# Reshaping a nanobody against a bacterial NUDIX hydrolase

The starting design is a 120-residue nanobody that has no settled way of sitting on its target, a bacterial NUDIX hydrolase. All the structures and changes in binding described here come from computation, not from experiment.

Target sequence: MNASAGVLMYRRGEEGIEVLLVHPGGPFWRRKDDGAWSVPKGLIEPGEDPDVAARREFEEEIGTPAAGDLLRLGTVRQSGGKVVEAFALEGDADATGISGGGTVEVEWPRGSGRILSFPEVDRAAWLTLPQARVKMLASQRPFLDRLEAHLRA

Starting nanobody: QVQLVESGGGLVQAGGSLRLSCAASGFTYDNYLIGWYRQAPGKQRELVAAIYTDGTTLYADFVEGRFTISRGNAKNTVYLQMNSLSVEDTAVYYCATLYMLSPDDYYEYWGQGTQVTVSS

Residues are numbered sequentially along each chain, not by an antibody scheme. Each step mutates the parent sequence, meaning the best design so far, and is judged against it.

## Step 1: D54G + A96I + E108R

D54G in CDR2, with A96I and E108R in CDR3, gives a predicted loss. The mutations remove negative charge, add positive charge and enlarge a small side chain at the base of CDR3. Neither design can be placed reliably on the target, so contacts cannot explain the result. The parent sequence stays.

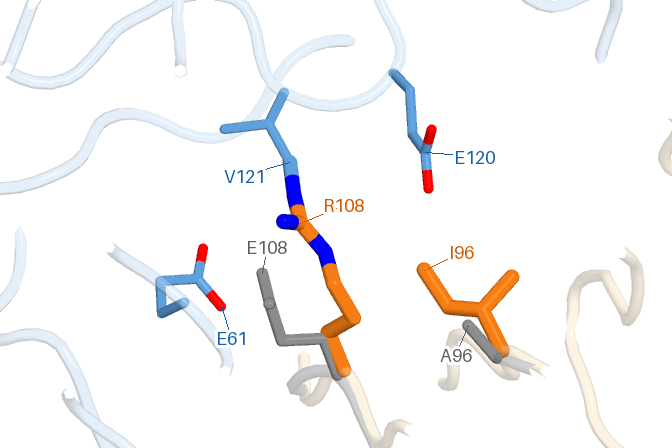
E108R and A96I near target E61, E120 and V121, with the old binder laid onto the new pose, old side chains in gray, new ones in orange and target residues in blue. The close-ups each come from a single predicted structure, whose polar contacts are dashed; the discussion ignores those that don't recur across predictions.

## Step 2: Y32F + L101G + Y106P

Combining Y32F in CDR1 with L101G and Y106P in CDR3 leaves predicted binding about the same. Glycine generally loosens a loop and proline restricts it, while phenylalanine drops tyrosine's hydroxyl. The nanobody's position remains uncertain, and none of these is kept.

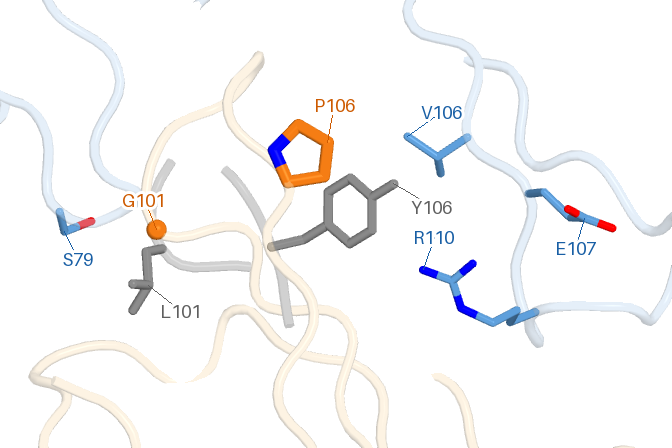
L101G and Y106P, with target S79, V106, E107 and R110.

## Step 3: D105E

D105E, in CDR3, is predicted to stabilize the complex. The nanobody now takes a well-defined pose. Its E105 hydrogen bonds to target Q78 and to the backbone of target G80, G81 and K82, while resting against G80 and K82.

Glutamate has the same charge as aspartate but is one carbon longer. That reach probably lets its carboxylate meet this glycine-rich turn, where few side chains screen the backbone. This design becomes the parent sequence.

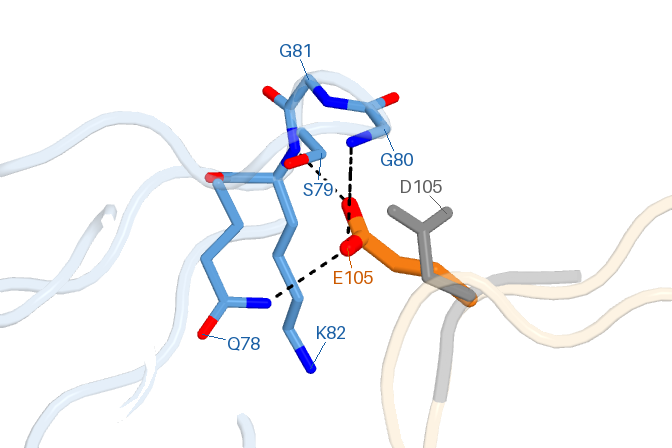
D105E beside the target stretch from Q78 to K82.

## Step 4: P103T + E105D

With P103T and E105D in CDR3, the nanobody is less likely to bind, by the model. In the parent sequence, P103 nestles against target P24 and W29, and E105 holds the glycine-rich turn. The mutant no longer has a dependable pose.

Undoing the previous step could be enough to cause this, so the cost of replacing proline's nonpolar ring is unknown. Both mutations are dropped.

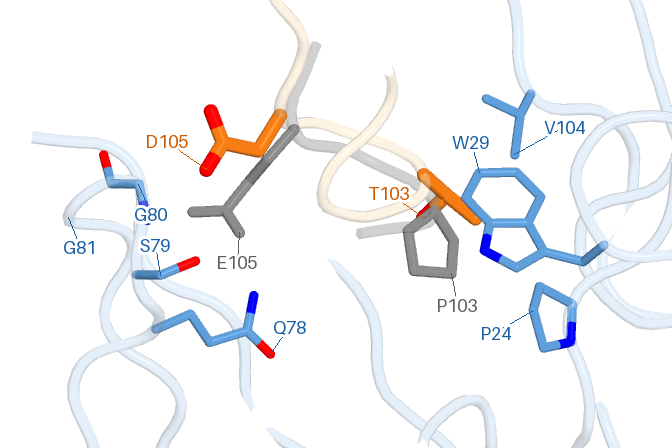
E105D and P103T, with target residues including P24, W29, Q78 and G80.

## Step 5: D104E

Lengthening the neighboring CDR3 aspartate, D104E, brings a predicted loss. Binder D104 forms salt bridges with target K41 and K82, whereas with glutamate the whole placement becomes uncertain.

The charge is unchanged, which points to geometry: the shorter acid seems to fit these lysines better. The same substitution can thus have opposite effects at adjacent positions. D104 stays.

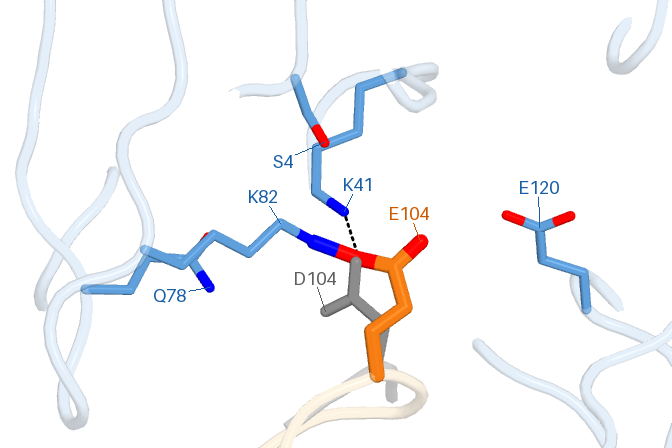
D104E among target S4, K41, Q78, K82 and E120.

## Step 6: M100F + L101P

The CDR3 pair M100F and L101P produces a large predicted gain. Binder M100 lay against target F28 and F118. F100 keeps those partners, adds target P27 and makes a hydrogen bond from its backbone to target W29. Where binder L101 only grazed target W29, S79 and G80, P101 sits against S79 and G80.

The pose also shifts. Binder L33 meets target W108, and framework Y37 trades its hydrogen bond to W108 for one to the backbone of target R110, against which it also rests. Binder D30 loses a salt bridge to target K32, and binder N31 leaves target W29.

An aromatic ring plausibly suits this ring-rich patch, and proline may steady the loop, but their effects cannot be separated. Both enter the parent sequence.

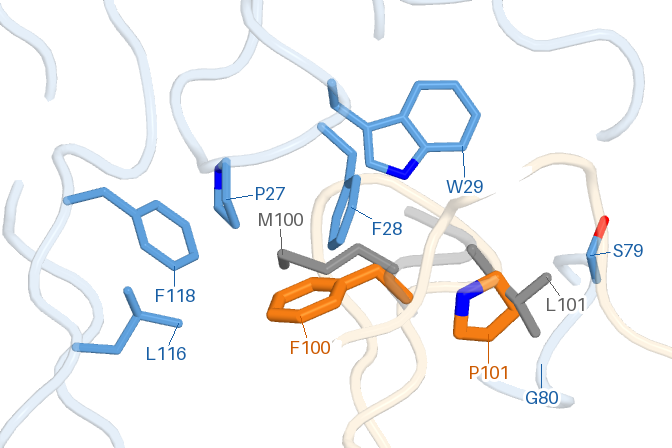
M100F and L101P, with target residues including P27, F28, W29, S79, G80 and F118.

## Step 7: L58H + E108D

L58H in CDR2 plus E108D in CDR3 is predicted to destabilize the complex severely. Binder L58 touches target P109 and R114, while histidine keeps only R114. Binder D108 preserves glutamate's packing and salt bridge with target R110.

Elsewhere, binder Y52 parts from target W108, binder F100 leaves target P27, and the backbone of binder S102 loses its hydrogen bond to target W29. The harm may therefore be spread across the interface. Neither mutation is kept.

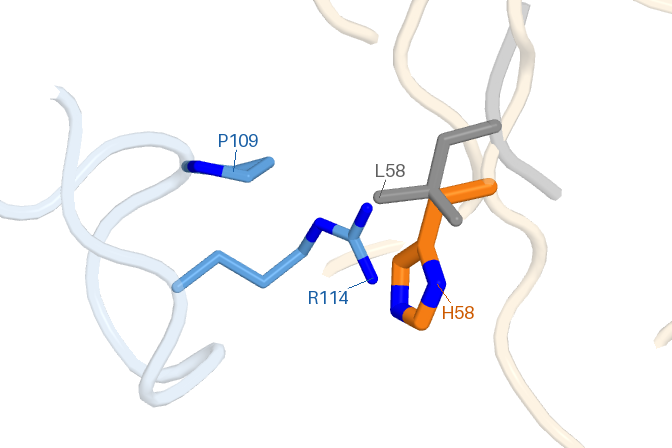
L58H beside target P109 and R114.

## Step 8: L58Y

A tyrosine at the same CDR2 position, L58Y, makes binding less likely, by the model. Y58 rests on target R114 but misses P109. Binder L47 picks up target S112, while binder F100 and S102 again lose their links to target P27 and W29, respectively.

The larger ring may seat the nanobody a little differently, with effects that reach CDR3. The parent sequence is unchanged.

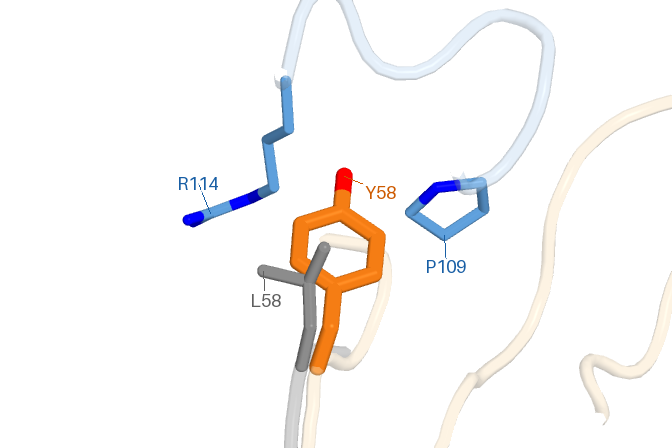
L58Y beside target P109 and R114.

## Step 9: L58H

On its own, L58H gives a predicted loss. Histidine stays against target R114 and exchanges P109 for S112. The same F100 and S102 contacts disappear, and binder E108 no longer leans on target R110.

With the rest of this parent sequence held fixed, leucine seems the better fit. The loss is smaller than in step 7, suggesting that E108D added to the cost there. L58H is set aside.

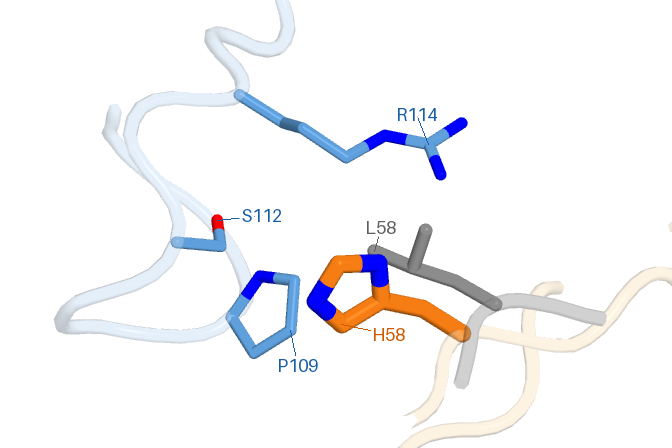
L58H with target P109, S112 and R114.

## Step 10: T56S + E108D

Predicted binding is essentially unchanged by T56S in CDR2 together with E108D. Binder position 56 has no lasting contact with the target as either residue. D108 keeps the salt bridge to target R110 but gives up packing against it, and binder S102 loses its backbone bond to target W29.

Either acid appears able to pair with the arginine here. With no advantage, the pair is not carried forward.

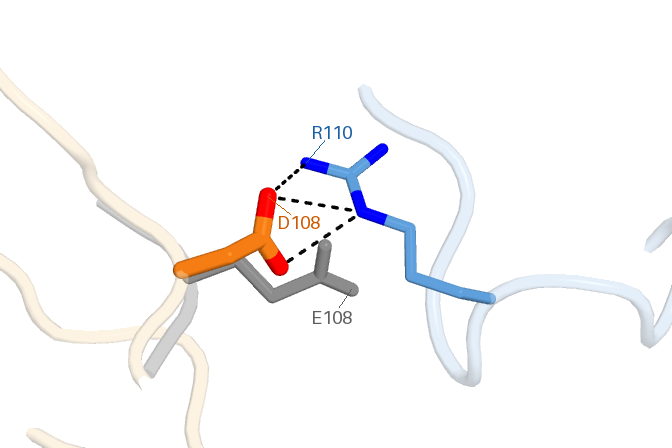
E108D facing target R110.

## Step 11: Y107K + E108D

A large predicted loss follows from Y107K and E108D in CDR3. Binder Y107 lies against target G80 and hydrogen bonds to its backbone; lysine keeps the touch without the bond. D108 retains only its salt bridge to target R110.

Binder F100, S102 and Y106 lose contacts with target P27, W29 and V104, respectively, and binder D104 comes close to the like-charged target E120. A disturbed CDR3 and some repulsion could account for the result. The mutations are discarded.

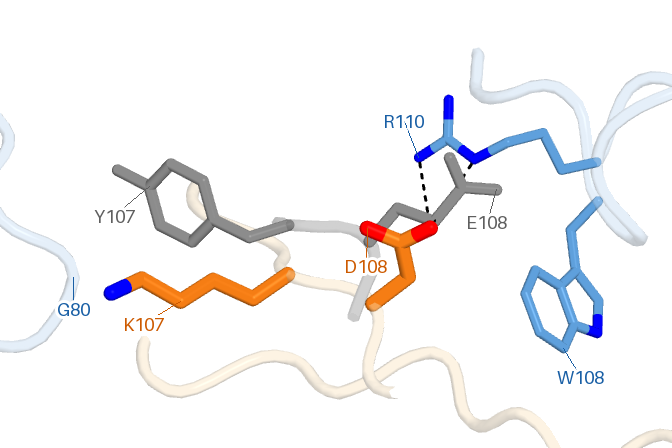
Y107K and E108D, with target G80, W108 and R110.

## Step 12: N31M + D104Q

N31M in CDR1 and D104Q in CDR3 are together predicted to destabilize the complex. Binder N31 rests on target F28, which methionine only brushes. Binder D104 has salt bridges to target K41 and K82 and hydrogen bonds to Q78 and K82. Glutamine abandons these for a hydrogen bond and packing with target E120.

Binder Y29 and T53 gain target F28 and P27, respectively, but binder P101 leaves target G80. Binder F100 loses target P27 and merely packs against W29, without its backbone bond. Losing the short acid is a likely cause, consistent with step 5, though N31M may contribute. Neither is kept.

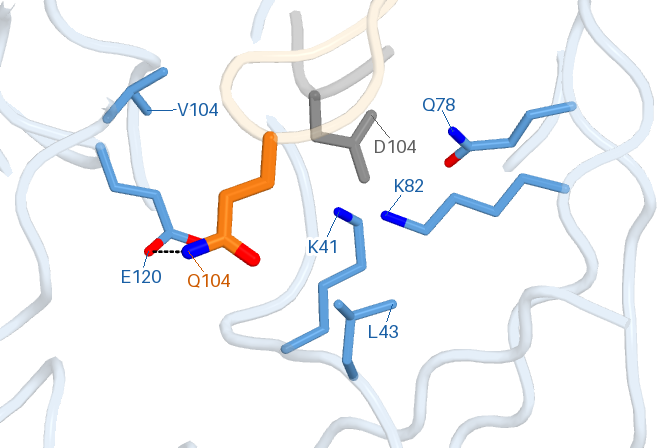
D104Q, with target residues including K41, Q78, K82 and E120.

## Step 13: E105I

E105I in CDR3 leaves the nanobody far less likely to bind, by the model. Isoleucine still touches target K82, but its hydrocarbon side chain cannot replace glutamate's hydrogen bonds to the backbone of G80, G81 and K82.

Binder D104 again approaches target E120, binder Y37 stops leaning on target R110, and binder F100 loses its links to target P27 and W29. Alongside step 3, this suggests that position 105 needs both reach and a hydrogen bond acceptor. E105 stays.

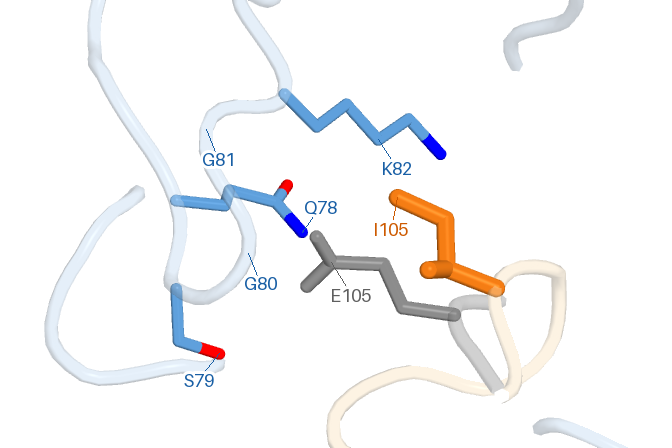
E105I beside the target stretch from Q78 to K82.

## Step 14: L58H + Y107K

Pairing L58H with Y107K results in a predicted loss. This time histidine keeps both target P109 and R114 and adds a hydrogen bond to R114. K107 lacks tyrosine's bond to the backbone of target G80, and binder F100, S102 and Y106 lose the same contacts as in step 11.

The losses along CDR3 may outweigh the new bond in CDR2. The parent sequence stands.

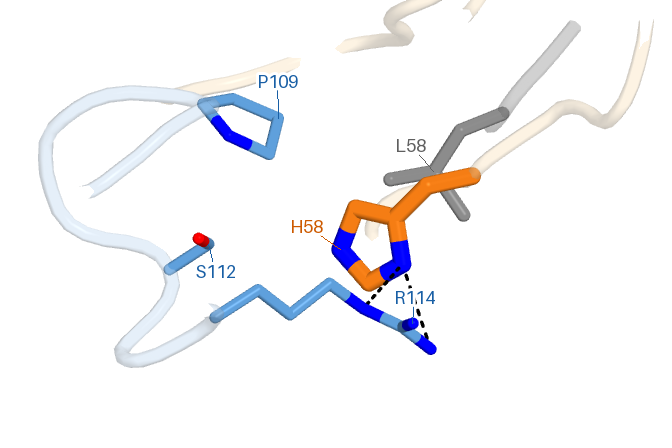
L58H near target P109, S112 and R114.

## Step 15: T56S + L58H + E108D

Together, T56S, L58H and E108D are predicted to destabilize the complex. The mutated positions behave much as before: S56 has no regular partner, H58 meets target P109 and R114, and D108 keeps both packing and salt bridge with target R110.

Binder Y52 gains a hydrogen bond to target R114. However, binder F100 leaves target P27, and both F100 and S102 lose their backbone bonds to target W29, which may explain the decline. The set is rejected.

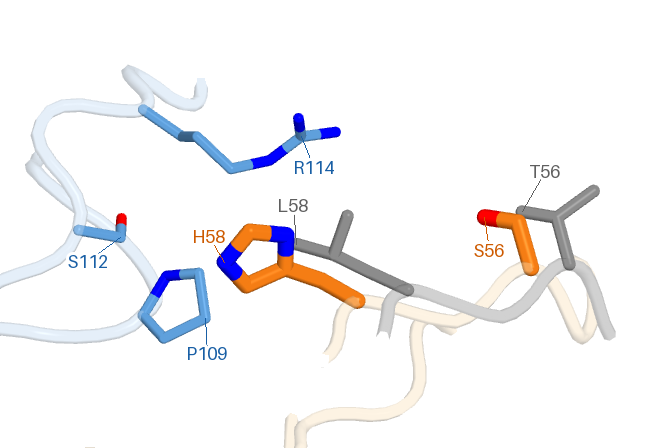
L58H and T56S, with target P109, S112 and R114.

## Step 16: L58H + Y107K + E108D

Together, L58H, Y107K and E108D give a predicted gain. H58 keeps target R114 but not P109, K107 leaves target G80 and finds no regular partner, and D108 maintains packing and a salt bridge with target R110.

Binder Y29 gains target F28 as binder N31 loses it, binder T53 reaches target P27, and binder Y52 hydrogen bonds to target R114. Binder F100 and S102 again lose target P27 and W29, so those particular contacts are evidently dispensable.

Every pair drawn from these three mutations was a predicted loss, so their effects depend on one another. The new CDR1 and CDR2 contacts may compensate, but they do not fully explain the reversal. All three mutations are kept.

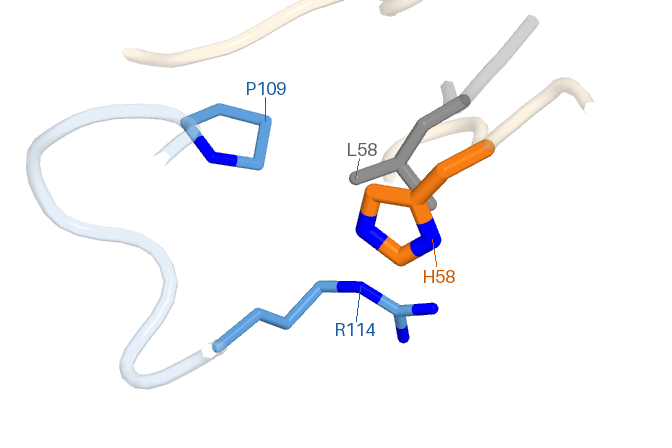
L58H with target P109 and R114.

## The resulting design

The best design is that of step 16, carrying L58H + M100F + L101P + D105E + Y107K + E108D. It has a confidently modelled interface and is far more likely to bind than the starting nanobody, by the model.

Final nanobody: QVQLVESGGGLVQAGGSLRLSCAASGFTYDNYLIGWYRQAPGKQRELVAAIYTDGTTHYADFVEGRFTISRGNAKNTVYLQMNSLSVEDTAVYYCATLYFPSPDEYKDYWGQGTQVTVSS

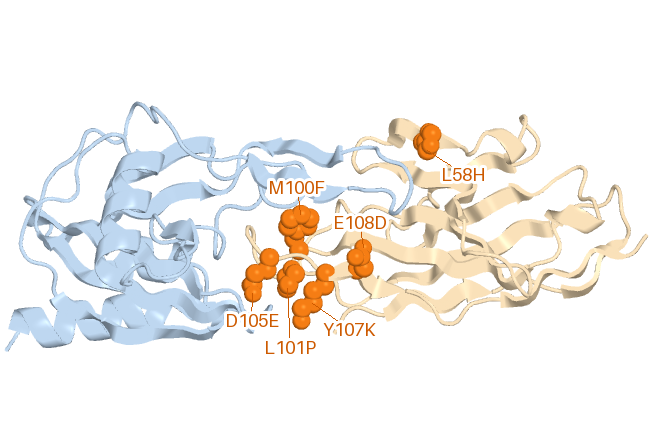
The whole final complex, with the target in pale blue, the binder in pale orange and side chains that differ from the start as orange spheres.

## What this target wants from a binder

The predictions favor a CDR3 with neighboring acids of different lengths: aspartate at 104 for target K41 and K82, and glutamate at 105 for target Q78 and the backbone from G80 to K82. Beside them, they favor rings. Binder F100 lies against target F28, V104 and F118, binder P101 against target S79, and binder P103 against target P24, W29 and L137, although none of these was tested alone.

The target's stretch from W108 to R114 provides the other main surface. Binder L33, L47, A50, Y52 and L98 offer largely nonpolar packing to target W108 and P109. Binder Y37 and an acid at 108 hold target R110, while binder Y52 and H58 meet target R114.

The predictions argue against shortening binder E105 or making it hydrophobic, against lengthening D104 and probably against neutralizing it. They also disfavor tyrosine at binder position 58. H58 and K107 are favored only together and with D108, so those three are best treated as a set.